# Shaping a minibinder against a SnoaL-like domain

A tryptophan flanked by a nearby tyrosine and aspartates marked the binding site on this SnoaL-like domain-containing protein from Gammaproteobacteria.

Target sequence: MHNGGWRPYRYPPVNNTTNKTDEENEMSLVEKLHHYVATMKSDFEGSLDLLADDVVWINLLPEHVPFGGTYRGKAEVVDFFTQMAGAFEIGDYPWDQFEYIESGNELVVVGYEKDGKAIPTGKVFDLHFVWVVRFNDEGKLCYLREHNDTAAIGDAFKS

Starting 63-residue binder: MRFRLADYDLTPEEARRRARELLEAAERGGEDRPLTDEEKAFIAHAFALQFGDDEFDEFLRRL

Co-folded model of the target and the binder:
């Protein structure tokens, strides 16, 4: 399927310039996610200030994949990244091919990673995913849930 | 003391190698060698360098 029977939600055109009200004078949700990711690269510990103190970060994965589950609070989010670093080598993220859907304070990202590697098995695989991301009234990331092609990643982590 | 990769003049490749060494040491030591908070932050940062690259940043700036 090259999007034949199913179509991803198109990101609305962003060239609609309006005078912003106080309610709209913050970065877009995509810009907030971008800023968070960029800050993780340049100043990881400073990026934790972009998370809510009560952030909930969920990675829905089979039990044998060692970085699944729910991580609550900033320290556990650091644990999540540490667990991933021990088990997974990031492949290519073609960010410009992802689809971004905003609704209220919620951002849905429809994307994929090519050629990631499960370290314990050495298997290289592609992974399609959906992220549900929410930002609170202070503009901080308070919720992230990752839905994965669990068959693909589950198979990659099985010998 | 807080660790920042920029303060240590490491390439991303060197940072990942050091992070791997820390993870392997902790695995060998088990409960007798837990990762410190500083080590966890270092490992997470080295991993995150792969996640949001310059192409992502440029893509979002064009939105």
């Amino acid at each position: 399927m090259h999007n034949g029977g199913w179509r991803p939600y198109r990101y609305p055109p962003v060239n609609n310039t309006t005078n912003k009200t106080d309610e709209e004078n913050e970065m877009s949700l995509v810009e907030k996610l971008h800023h968070y990711v960029a800050t993780m690269k340049s100043d990881f510990e400073g990026s934790l200030d972009l998370l809510a103190d009560d952030v909930v970060w969920i990675n829905l994965l089979p039990e044998h994949v060692p970085f699944g589950g729910t991580y609550r609070g900033k320290a556990e989010v650091v644990d999540f990244f540490t667990q991933m670093a021990g088990a997974f080598e990031i492949g290519d993220y073609p960010w410009d091919q992802f689809e971004y859907i905003e609704s209220g304070n919620e951002l849905v990202v429809v994307g994929y990673e090519k050629d990631g590697k499960a370290i314990p098995t050495g298997k290289v695989f592609d992974l399609h995913f959906v992220w549900v991301v929410r930002f609170n009234d202070e503009g901080k990331l308070c919720y992230l849930r990752e839905h994965n092609d669990t068959a693909a990643i589950g198979d990659a982590f099985k010998s | 003391m807080r660790f920042r990769l920029a303060d240590y003049d490491l390439t991303p490749e060197e940072a990942r190698r050091r992070a791997r060494e820390l993870l392997e040491a902790a695995e060998r030591g088990g409960e007798d060698r837990p990762l410190t908070d500083e080590e966890k932050a270092f490992i997470a940062h080295a991993f995150a360098l792969q996640f949001g690259d310059d192409e992502f940043d440029e893509f979002l700036r064009r939105l």

That tryptophan, W95, belonged to a largely helical target surface that mixed hydrophobic V37, M40, F44, F81 and I90 with charged K41, E45 and D79. The starting binder laid helix 2 across the site, with helix 3 near W95 and helix 1 beside the target's A85. Every structure here was modelled, and every binding outcome was a prediction drawn from those models rather than a measurement. Each variant was built on and compared with the incumbent, the best design up to then.

## A6L, F51I and F59Y

The predicted outcome of A6L, F51I and F59Y was improved binding. The binder's loop residue L6 reached the target's D43, and Y59 on helix 3 added contact with target H34 and a hydrogen bond to Y100. On helix 2, I51 retained only I90 from the broad target patch that phenylalanine had covered. No single mutation could be credited, and all three entered the incumbent.

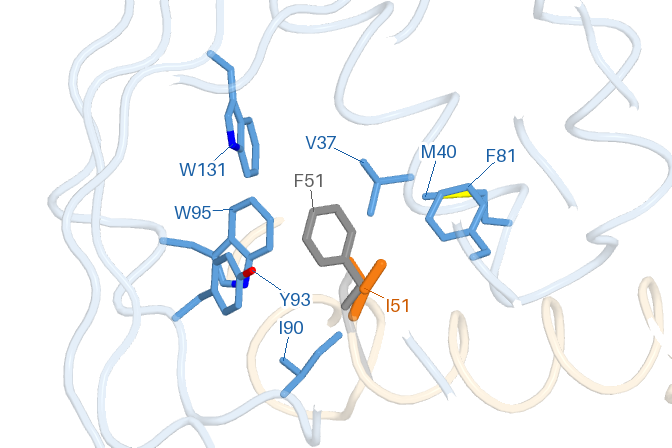
F51I is shown near target I90, Y93 and W95, with the old side chain gray, the new one orange and target residues blue. In every panel, a dashed line is a polar contact in that particular model; the text counts only contacts that most of the models share.

## A48P and L60A

With A48P and L60A applied, predicted binding went down sharply. Binder position 48 lost the target's M40, position 60 lost its H34, and the pose shifted. Proline lacks the backbone hydrogen a helix needs and may have distorted helix 2, though trimming the leucine on helix 3 could also have contributed. Neither was kept.

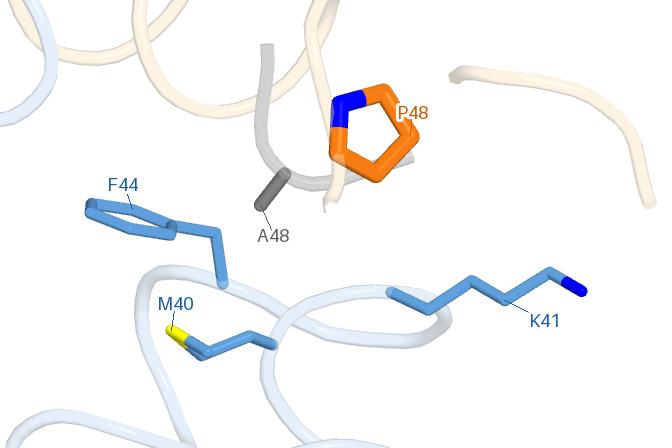
A48P is shown with target M40, K41 and F44.

## K40E and A41F

When K40E and A41F were introduced into helix 2, modelled binding declined. The binder's F41 settled against target F44, E45, L48 and V78, but E40 replaced a salt bridge to target D79 with two neighbouring negative charges. That repulsion plausibly outweighed the added packing, and the pair was dropped.

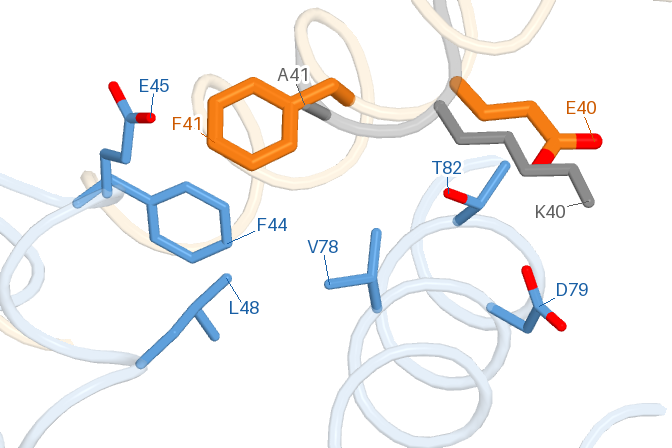
A41F and K40E appear beside target F44, E45, V78 and D79.

## I51N

I51N was classed as reducing predicted affinity and was rejected. The binder's isoleucine had rested on target I90, whereas asparagine only grazed I90, G91 and D92. This lone mutation suggested that a small polar amide was a poor substitute for a hydrocarbon side chain here.

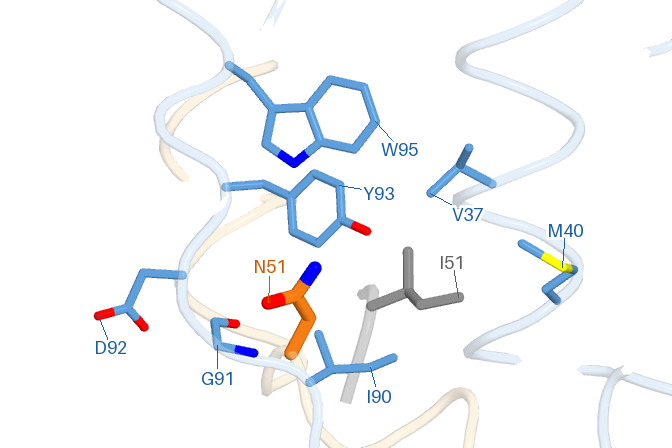
I51N is shown among target I90, G91, D92 and W95.

## R4K and K40H

The result of R4K and K40H was a large loss of predicted binding. The binder's R4 had formed salt bridges from its loop to target D43 and E45; lysine, despite the same charge, held neither. H40 kept the backbone hydrogen bond to target T82 but, being shorter and mostly neutral, did not pair with D79. Losing both sets of charge pairs probably explained the decline, and the incumbent stood.

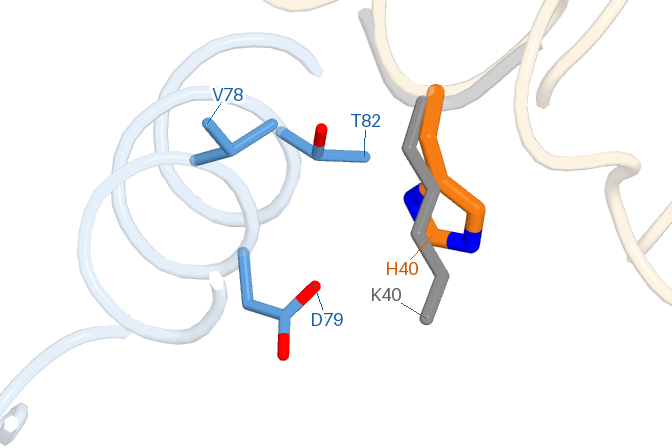
K40H appears with target V78, D79 and T82.

## F47S, E55D and R62D

Expected binding fell once F47S, E55D and R62D were applied. The binder's F47 had nestled among target F81, M84, A85 and I90, a hydrophobic patch that serine could scarcely reach. The two helix 3 positions had offered little favorable contact, so the missing ring was the likeliest cause, although binder D53 also moved near the like-charged target D92. All three were discarded.

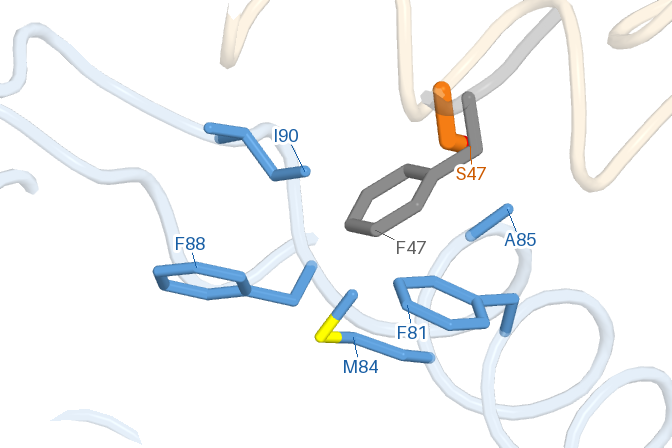
F47S is shown against target F81, M84, A85 and I90.

## R2K and I51E

When R2K and I51E were added to the incumbent, predicted binding weakened. Binder loop position 2 had little contact before or after. E51 still leaned on target I90, but placing a carboxylate against a nonpolar surface probably cost it favorable hydration. The neighbouring binder Q50 also lost I90, and the variant was set aside.

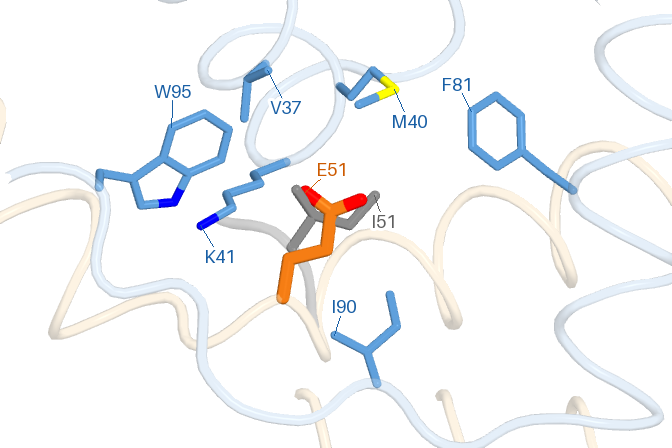
I51E appears near target M40, I90 and W95.

## I43Q, F47L and L60S

The combination of I43Q, F47L and L60S was predicted to be strongly affinity-reducing. In the incumbent, I43 had met target T82, F47 the patch around F81, and L60 the target's H34. The variant could not be placed reliably on the target, so its contacts were unknown. Shrinking or polarizing these hydrophobic side chains together may have removed too much support, and none was retained.

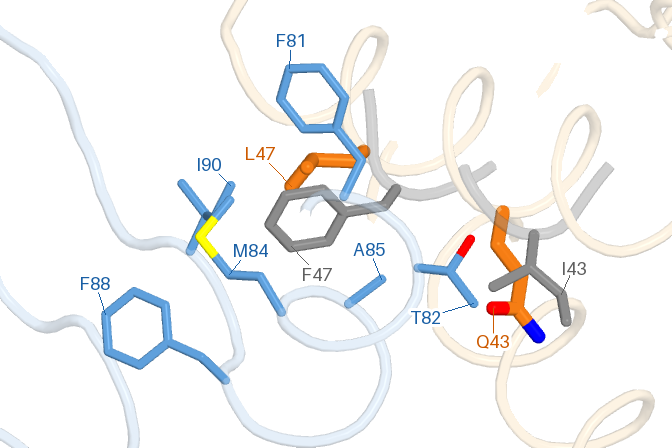
F47L and I43Q are shown with target F81, T82, A85 and I90.

## G52A

The computed effect of G52A was better engagement of the target. In the loop between binder helices 2 and 3, glycine had made a backbone hydrogen bond to target K41; alanine instead fitted against V37 and K41. Binder A44 also gained target F81, I51 reached W95, and D54 formed a salt bridge with K41. The methyl group may have filled a gap and steadied the loop. It joined the incumbent.

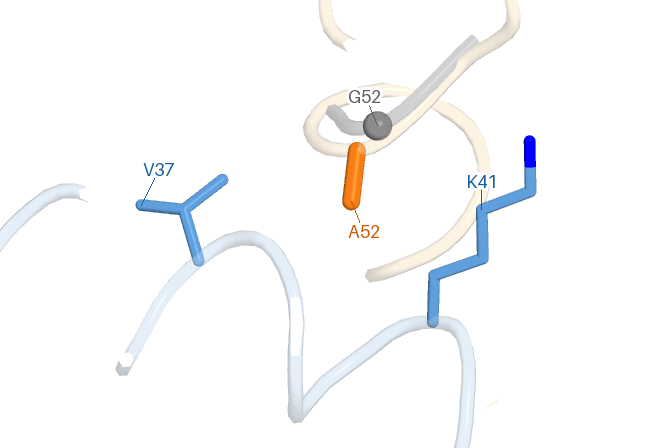
G52A appears beside target V37 and K41.

## L23M, Q50E and Y59L

Applying L23M, Q50E and Y59L sent predicted binding far down. M23 on binder helix 1 added target G86, but E50 lost the hydrogen bond to the backbone of target I90, perhaps because glutamate lacks glutamine's donor group. L59 kept target W95 and D96 while losing H34. These effects could not be separated, and the incumbent remained.

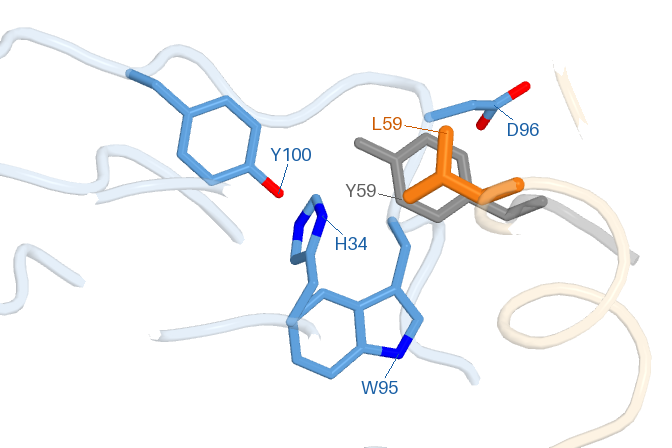
Y59L is shown with target H34, W95, D96 and Y100.

## Q50G

When Q50G was introduced, modelled binding held about steady. Glycine gave up both the packing and the hydrogen bond between this helix 2 position and target I90. Those contacts therefore seemed dispensable, making the lost bond alone an unlikely explanation for the previous variant. Q50 stayed.

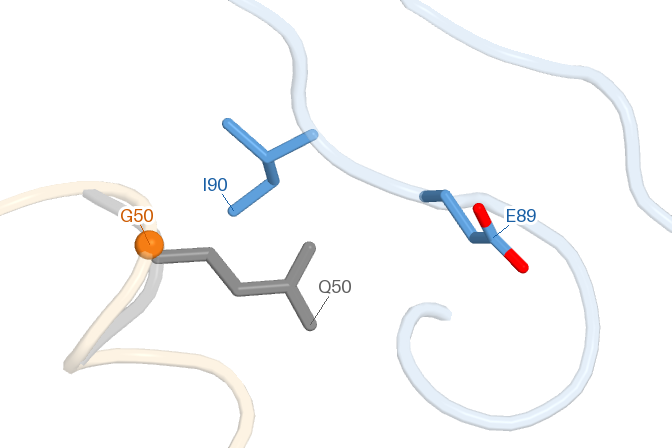
Q50G appears next to target E89 and I90.

## H45L

H45L was classed as lowering predicted affinity. From helix 2, the binder's histidine had hydrogen-bonded to the backbone of target M40 and K41 while touching F44. Leucine preserved only the F44 contact, which suggested that the ring's polar nitrogens mattered. Histidine was retained.

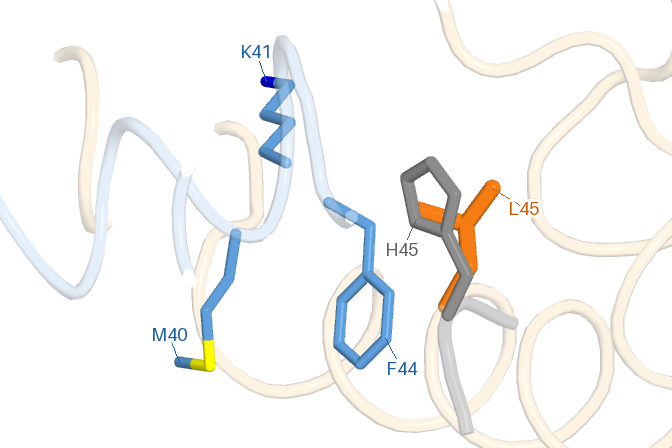
H45L is shown with target M40, K41 and F44.

## R20Q and R61K

R20Q and R61K produced essentially no change in predicted binding. On binder helix 1, glutamine reproduced arginine's hydrogen bond to the backbone of target A85, as either can act as a donor. On helix 3, R61 had only brushed target W6, leaving lysine little to lose. Neither was carried forward.

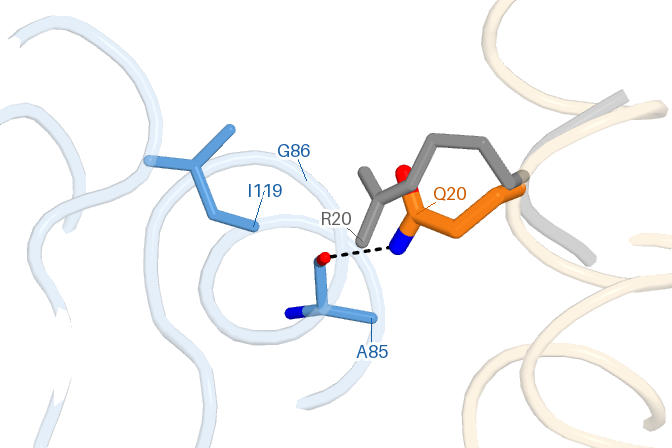
R20Q appears near target A85, G86 and I119.

## F3Y and D53N

With F3Y and D53N in the binder's loops, predicted binding went up. Y3 lay against target E45, where phenylalanine had made no lasting contact, while position 53 still only skimmed target K41. Elsewhere, binder R16 gained a salt bridge to target E89. The new contacts may have helped, but neither mutation was tested alone. Both entered the incumbent.

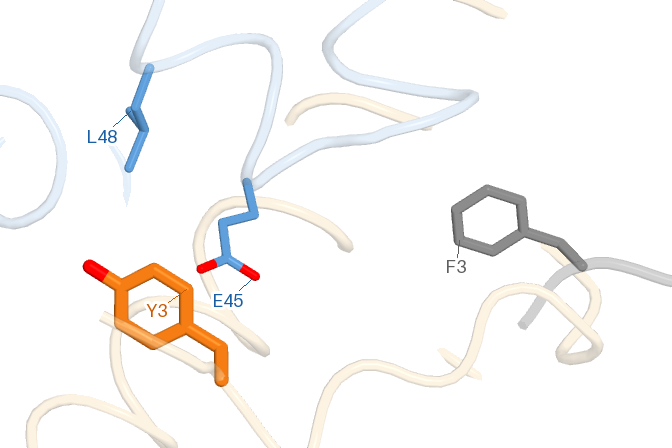
F3Y is shown near target E45 and L48, with the old binder laid onto the new pose.

## I43V

When I43V was introduced into helix 2, computed binding declined. Valine still touched target T82, but binder R16 lost its salt bridge to E89 and L23 lost target G86. Isoleucine's extra carbon may have helped position helix 1, which carried both of those binder residues. I43 was kept.

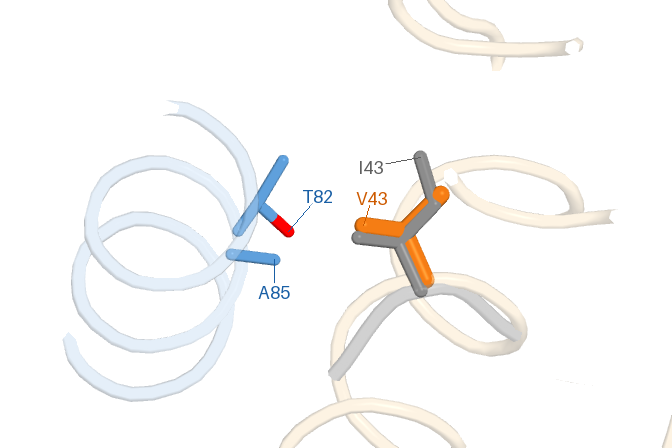
I43V appears with target T82 and A85.

## N53Y

N53Y came out as affinity-reducing in the prediction and was dropped. Both side chains at this loop position made only glancing contact with target K41, and binder Y3 even gained a hydrogen bond to that lysine. The contacts did not explain the loss.

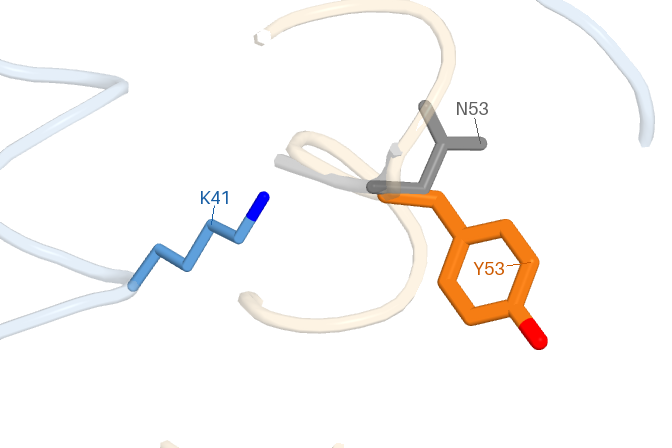
N53Y is shown beside target K41.

## R16H, I51V and Y59F

The predicted outcome of R16H, I51V and Y59F was a loss of binding strength. The binder's V51 and F59 kept their predecessors' target partners, whereas H16 gave up the salt bridge to target E89. That charge pair was the most visible suspect, though subtler packing changes could not be excluded. The incumbent was unchanged.

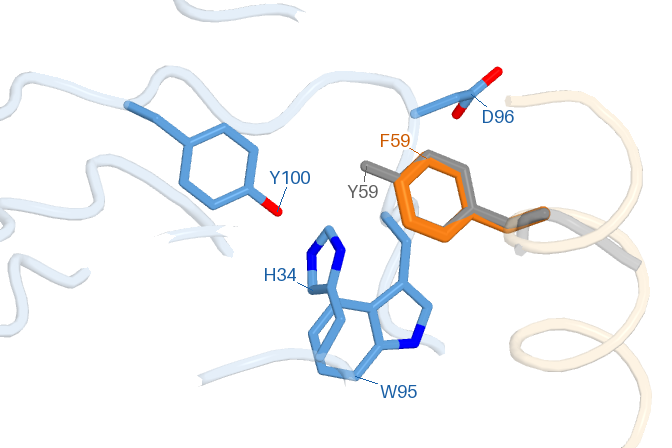
Y59F appears among target H34, W95, D96 and Y100.

## Y3L and A48R

With Y3L and A48R applied, expected binding went down. The binder's L3 loosened its contact with target E45. R48 spread across target M40, F44 and F81, while binder H45 lost its hydrogen bond to the K41 backbone. A long, charged side chain probably suited this hydrophobic spot poorly despite touching more of it. Neither mutation was adopted.

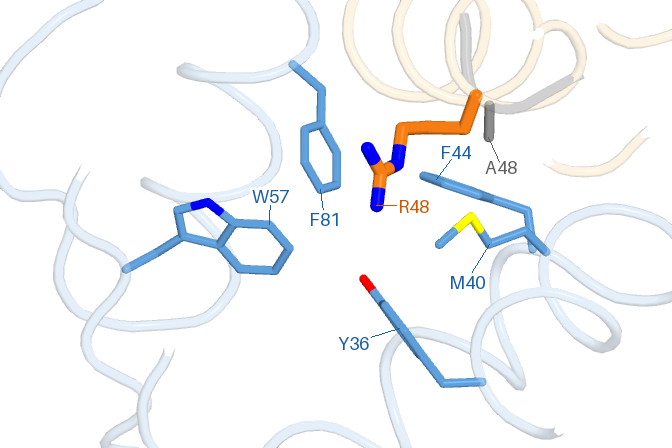
A48R is shown with target M40, F44 and F81.

## The resulting design

The best design carried F3Y, A6L, F51I, G52A, D53N and F59Y. It was predicted to bind far better than the start, with a confidently modelled interface.

Final sequence: MRYRLLDYDLTPEEARRRARELLEAAERGGEDRPLTDEEKAFIAHAFALQIANDEFDEYLRRL

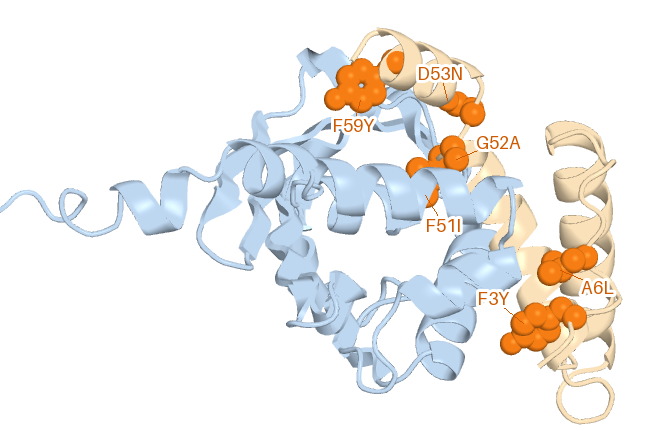
The final complex shows the target in pale blue and the binder in pale orange, with side chains that differ from the start as orange spheres.

## What this target wanted from a binder

The predictions favored a hydrophobic face on binder helix 2: I43 against target T82, an aromatic F47 among F81, M84, A85 and I90, a small A48 over M40, and I51 against I90 and W95. They also favored binder H45 for its hydrogen bonds to the target backbone, and alanine over glycine at 52. Single mutations supported positions 43, 45, 51 and 52; the case for 47 and 48 rested on combined changes.

Around that core, also on combined evidence, the preferred designs paired binder K40 with target D79 and R16 with E89. They set binder Y3 against target E45 and kept bulky Y59 and L60 by target H34, with Y59 also covering W95. Binder positions 20, 50 and 61 tolerated glutamine, glycine and lysine, respectively.

The predictions disfavored variants that put polar or charged groups on the hydrophobic face, placed proline in helix 2, or broke the salt bridges to the target's acidic residues. Added contact did not rescue variants that also carried mismatched chemistry.